Interviewer: The starting design is a nanobody against a DUF5615 domain-containing protein from Halobacteria.

Target sequence: MSKLLLDEHVSRICEHVLRDRGFDVSQAKDRFGEYTTDEELLQWCDRNDVVLVSNNARDFELLHRKTDHAGLLIYYDQSLPDDDPEGFARTVEEVFEQYGAEELRDEYVEIDTWYEWLQD

Starting nanobody: EVQLLESGGGEVQPGGSLRLSCAASGFDISRRPMSWYRQAPGKQREWVSTIPPDGSTKYAESVKGRFTISRDNAKNTLYLQMSSLRAEDTAVYYCATSKYLTPSRDPGYLDYWGQGTLVTVKP

In silico complex, binder last:
Amino acid sequence: MSKLLLDEHVSRICEHVLRDRGFDVSQAKDRFGEYTTDEELLQWCDRNDVVLVSNNARDFELLHRKTDHAGLLIYYDQSLPDDDPEGFARTVEEVFEQYGAEELRDEYVEIDTWYEWLQD
Amino acid sequence: EVQLLESGGGEVQPGGSLRLSCAASGFDISRRPMSWYRQAPGKQREWVSTIPPDGSTKYAESVKGRFTISRDNAKNTLYLQMSSLRAEDTAVYYCATSKYLTPSRDPGYLDYWGQGTLVTVKP
Repeated sequence: MSKLLLDEHVSRICEHVLRDRGFDVSQAKDRFGEYTTDEELLQWCDRNDVVLVSNNARDFELLHRKTDHAGLLIYYDQSLPDDDPEGFARTVEEVFEQYGAEELRDEYVEIDTWYEWLQD
Repeated sequence: EVQLLESGGGEVQPGGSLRLSCAASGFDISRRPMSWYRQAPGKQREWVSTIPPDGSTKYAESVKGRFTISRDNAKNTLYLQMSSLRAEDTAVYYCATSKYLTPSRDPGYLDYWGQGTLVTVKP
């Protein structure tokens, strides 16, 4: 069961849809304190084989270049998981079908471009 | 160092066929989406086709049914088989990919480009 940590606050519907698709999902706000840094989140993800899902492209693109991690799925359209939770979840599932958890280690994946790819 | 090198361009009559090759080095083409683009004189670069890791290829409407994208993972080489060529297919053809694991029809998302190979379909 592939593990996800949601760094940004997303609707309970999106979290539920991801679980229905077979993911083990946690939200950062439920697991970590308010002052936990992005680097600490990513390091925890690395140690626990958890793929991090976040809207914070600026900080995580920088961290991607300098630290090991279990995979980064980044979305730029902040509204996407709330506006289309099924499409968002299907996109995350597609990324795992294309690569698998092992191949996602130390990789940066743009969810928006895969989402648009699937609309075809 | 990532490098992409296209070859196989040339002159062909309408209705003819060509196979383009893109030799890649510095990365494994099987692990990320690989794309072909083309640029006709005086026009913007346009998307032709993309092959993602699982092989679920997509094509621009203008080339559907005539062009086939494929790859040989053992040779780390991308191909574009072109058939039923038309005058409007005349262009410099490029292979391209992103530094990330992402597909896109927008050339602005692609970071690595070959030098291009010219295909000329005679009037």

How does it sit?

Designer: All structures and binding outcomes here are computed predictions, not measurements. Numbering runs sequentially along each chain, without an antibody scheme.

In CDR3, Leu101 lies against target Tyr99, Glu107 and Val109 and pairs its backbone with the target strand at Tyr108. Binder Tyr100 reaches target Glu61, while binder Pro103 rests on a target helix at Trp114 and Trp117. CDR2 also meets Trp117. Binder Arg31 and Arg105 form salt bridges with target Glu107 and Asp120, respectively.

Interviewer: Each mutant is compared with the incumbent, the best design so far. How does P53Y+Y100F+T102D fare?

Designer: It is a large predicted loss. Originally, CDR2 Pro53 touches target Tyr99, while CDR3 Tyr100 and Thr102 hydrogen-bond to target Glu61 and Thr113. The mutant cannot be placed reliably, so its contacts are unknown. Removing a hydroxyl or putting an acid near target Glu110 could hurt, but no mutation can be blamed individually.

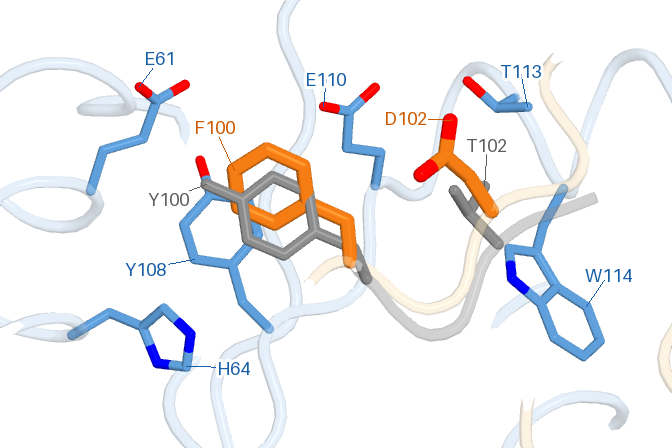
Y100F and T102D near target Glu61, Tyr108, Glu110 and Thr113, with old side chains gray, new ones orange and target residues blue. The close-ups each come from a single predicted structure, whose polar contacts are dashed; only those that persist from model to model count as bonds in the text.

Interviewer: What about K58H, in CDR2?

Designer: It ranks worse. Lysine lies against target Trp117 and Asp120 and hydrogen-bonds to the Trp117 backbone. Histidine keeps only the packing on Trp117, probably because it is shorter and mostly uncharged. CDR3 also loses hydrogen bonds to target Tyr108 and Thr113.

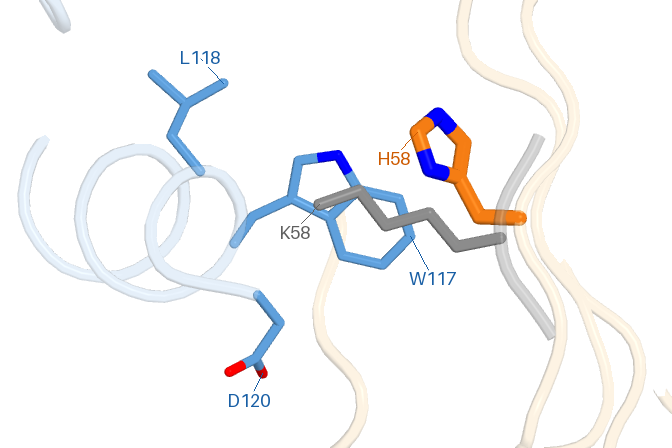
K58H beside target Trp117, Leu118 and Asp120.

Interviewer: And P103A, in CDR3?

Designer: A large predicted gain makes this the incumbent. Like proline, alanine touches target Trp114 and Trp117 and bonds through its backbone to Thr113. The differences lie elsewhere: binder Leu101 adds backbone pairing with target Glu110, and the backbone of binder Arg31 bonds to target Tyr99, although binder Thr102 loses its bond to Thr113. Removing the rigid ring may let the loop settle along the strand.

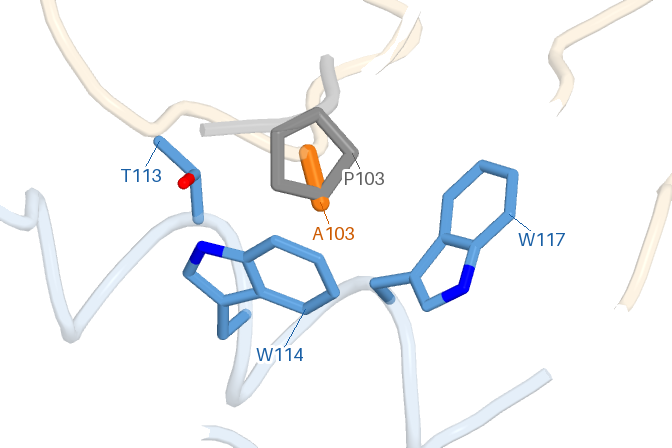
P103A with target Thr113, Trp114 and Trp117.

Interviewer: With Ala103 in place, what does Y100N do?

Designer: The calculation strongly disfavors it. Asparagine still touches target Tyr108 and Glu110, but gives up tyrosine's packing and hydrogen bond with Glu61. The small amide seems unable to span the surface that the ring covers.

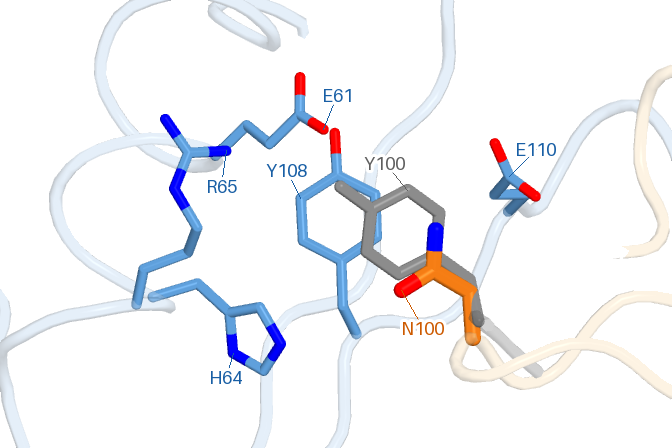
Y100N among target Glu61, His64, Tyr108 and Glu110.

Interviewer: How does T50I, in CDR2, compare?

Designer: It ranks about the same and is not kept. Threonine and isoleucine both lean on target Trp117, so extra hydrophobic bulk apparently adds little there.

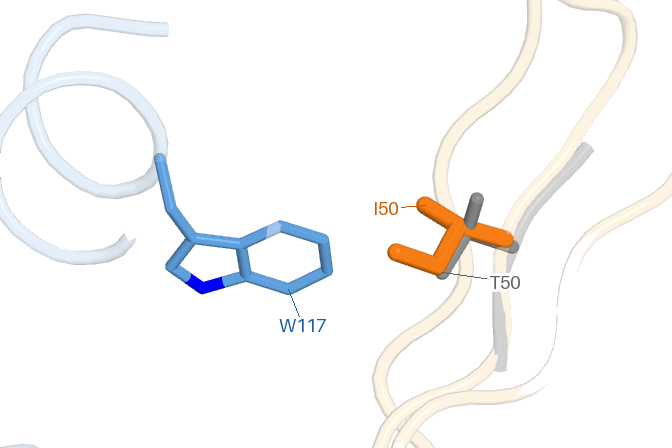
T50I next to target Trp117.

Interviewer: What happens with L101Y?

Designer: It ranks far worse. Tyrosine retains the strand pairing, reaches target Val95 and Trp114, and hydrogen-bonds to Gln98. However, leucine's contact with Glu107 and backbone bond to Trp114 disappear, and binder Pro53 leaves target Tyr99. The ring may be too bulky, touching more of the target while fitting less well.

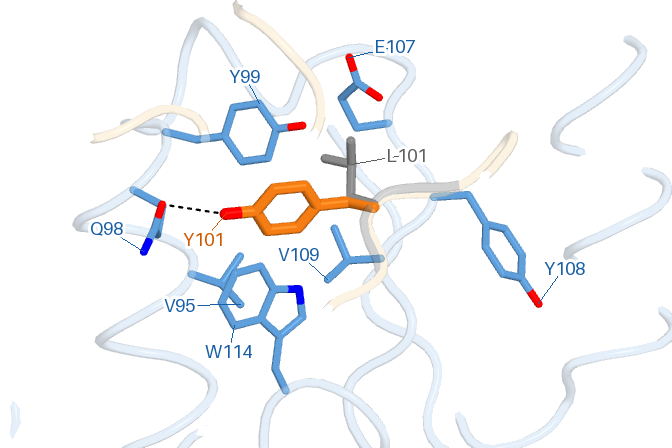
L101Y amid target Val95, Gln98, Tyr99, Val109 and Trp114.

Interviewer: And the combination P53F+L101F+A103L?

Designer: That is a large predicted loss. Binder Phe53 adds contact with target Gln98, binder Phe101 reaches target Leu104, and binder Leu103 keeps alanine's partners. Meanwhile, binder Pro33 and Pro52 come off target Trp114, and binder Asp54 loses a hydrogen bond to Gln98. The combined bulk may displace these neighbors, though the individual effects cannot be separated.

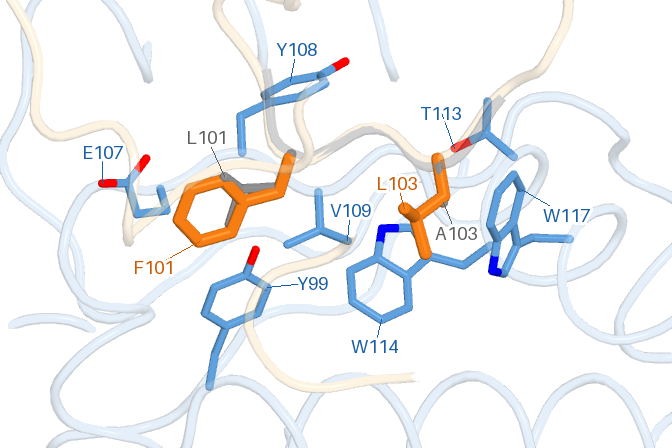
L101F and A103L with target Tyr99, Val109, Trp114 and Trp117.

Interviewer: What about P52L+L101R+A103I?

Designer: It is heavily disfavored by the calculation. In CDR2, Leu52 adds contact with target Gln98, while Ile103 in CDR3 keeps alanine's partners. Binder Arg101 leaves target Val109, loses the backbone pairing with Glu110 and forms a salt bridge to Glu107, which binder Arg31 relinquishes. A charge in leucine's largely hydrophobic site is a plausible cause, but it is not isolated here.

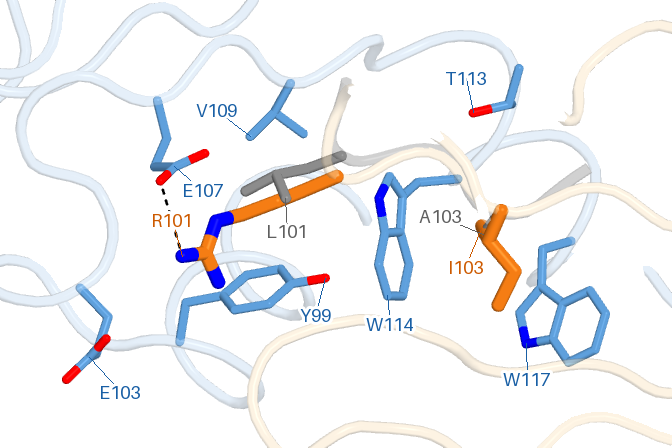
L101R and A103I near target Tyr99, Glu107, Val109 and Trp114.

Interviewer: How does Y100R do?

Designer: It ranks far worse. Arginine keeps tyrosine's packing partners, forms salt bridges with target Glu61 and Glu110, and hydrogen-bonds to Tyr76. It also approaches the like-charged target Arg65, and binder Arg31 loses its links to target Tyr99 and Glu107. Repulsion and loss of the aromatic ring may outweigh the new bridges.

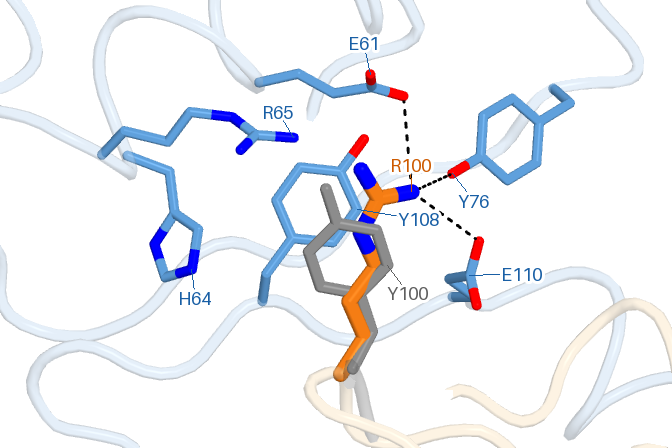
Y100R among target Glu61, Arg65, Tyr76 and Glu110.

Interviewer: And T102N, in CDR3?

Designer: The prediction is essentially unchanged, so the incumbent stays. Asparagine preserves threonine's hydrogen bond to target Glu110 and contact with Thr113. Its added packing against Glu110 brings no evident benefit.

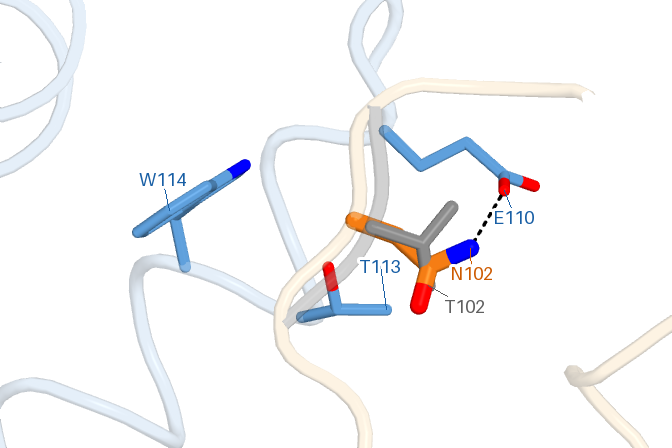
T102N beside target Glu110, Thr113 and Trp114.

Interviewer: What about T102S?

Designer: It is favored by the calculation and carried forward. Serine touches target Glu110 and Thr113, with the hydrogen bond switching from the former to the latter. Binder Lys99 gains a salt bridge to target Glu61, and binder Tyr109 meets target Tyr76. Dropping threonine's methyl may give the hydroxyl and loop room to adjust.

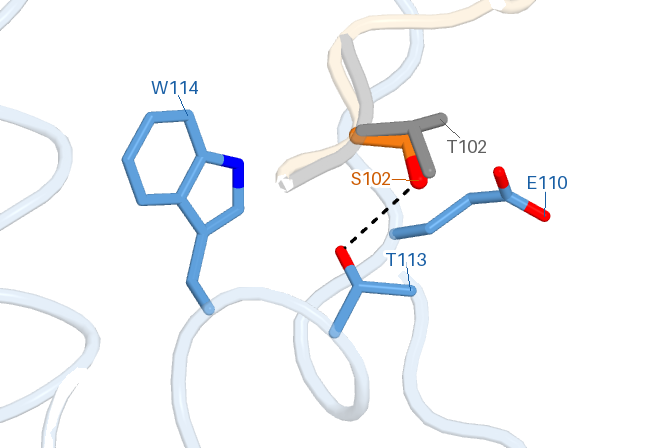
T102S beside target Glu110, Thr113 and Trp114.

Interviewer: On that background, what does L101F alone do?

Designer: The result is a predicted loss. Phenylalanine keeps leucine's backbone bonds and trades contact with target Glu107 for Val95, Gln98 and Trp114. Next door, binder Ser102 loses its bond to target Thr113. As with tyrosine, a ring seems to suit this site less well than leucine.

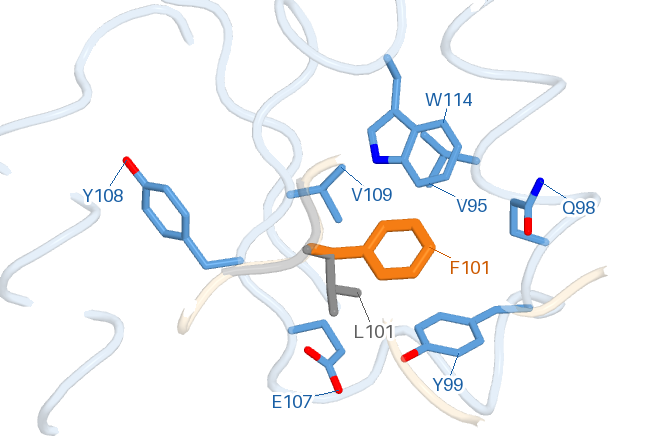
L101F amid target Val95, Gln98, Tyr99, Val109 and Trp114.

Interviewer: How does P52A+A103T+Y109R fare?

Designer: It ranks better and becomes the incumbent. Binder Ala52 keeps proline's contacts with target Trp114 and Trp117. Binder Thr103 retains alanine's contacts, and its hydroxyl adds hydrogen bonds to the side chain and backbone of target Thr113. In CDR3, Arg109 exchanges tyrosine's packing on target Tyr76, Glu110 and Thr113 for a salt bridge to Glu110. Binder Arg32 gains a bridge to target Glu107, while binder Lys99 loses its own to Glu61. The new polar contacts may explain the gain, but credit belongs to the whole set.

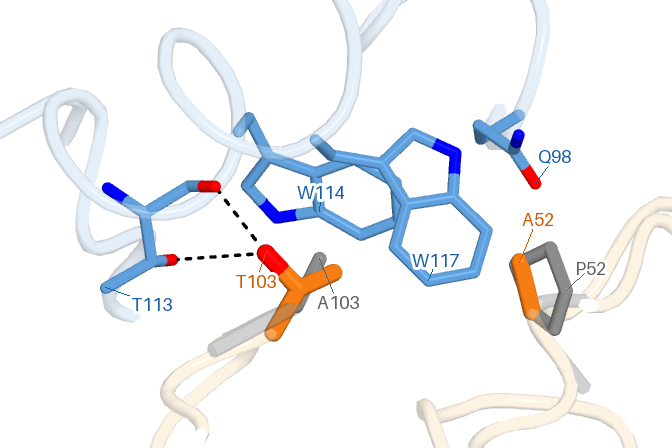
A103T and P52A with target Gln98, Thr113, Trp114 and Trp117.

Interviewer: And S56Y, in CDR2?

Designer: The predicted loss is large. Serine only grazes target Gln98 and Trp117, and the tyrosine mutant has no dependable modelled placement. The ring may lack room, but there are no contacts to confirm that.

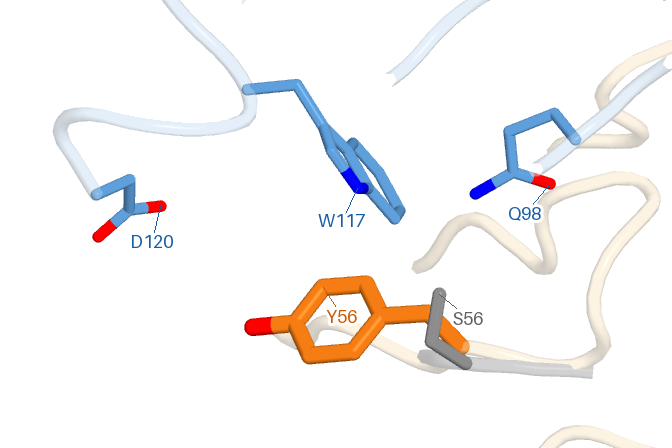
S56Y laid onto the incumbent's pose, near target Gln98, Trp117 and Asp120.

Interviewer: What does K58F do?

Designer: It ranks far worse. Phenylalanine still touches target Trp117, but loses contact with Asp120 and cannot make lysine's hydrogen bonds to the backbones of those residues. Together with histidine, it suggests that this helix end prefers a long, flexible, positively charged donor.

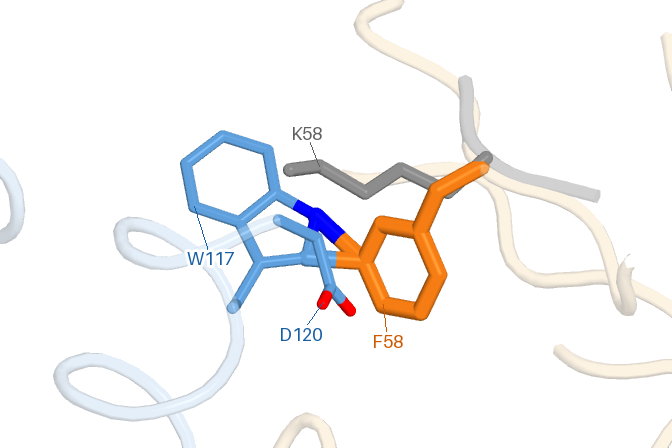
K58F beside target Trp117 and Asp120.

Interviewer: Which design is best overall?

Designer: The one carrying P52A+T102S+P103T+Y109R relative to the start. It ranks far better than the starting nanobody, and its interface is predicted with confidence.

Final sequence: EVQLLESGGGEVQPGGSLRLSCAASGFDISRRPMSWYRQAPGKQREWVSTIAPDGSTKYAESVKGRFTISRDNAKNTLYLQMSSLRAEDTAVYYCATSKYLSTSRDPGRLDYWGQGTLVTVKP

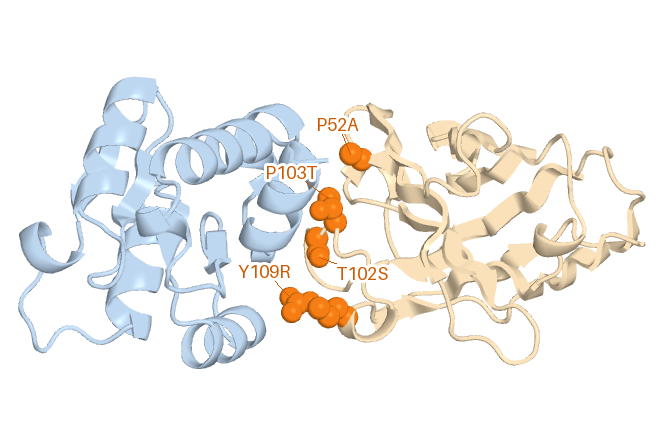
The whole final complex, with the target pale blue, the binder pale orange and side chains that differ from the start as orange spheres.

Interviewer: What does this target want from a binder?

Designer: The predictions favor a CDR3 whose backbone pairs with the target strand at Tyr108 and Glu110. At binder position 101, they prefer leucine, against target Tyr99 and Val109, to an aromatic ring. At 100, they prefer tyrosine, spanning target Glu61, Tyr108 and Glu110, to asparagine or arginine.

Beside target Thr113 and the tryptophans, modest side chains are favored: serine at binder 102, and alanine over proline at 103. Threonine at 103 is favored in company with binder Ala52 and Arg109. Around the edge, the best design offers arginines to the target's acids and keeps binder Lys58 on the backbone of target Trp117 and Asp120.

The predictions argue against rings at binder 56, 58 and 101, and against enlarging several interface residues at once. Extra contacts alone are a poor guide, since several mutants that add them rank far worse.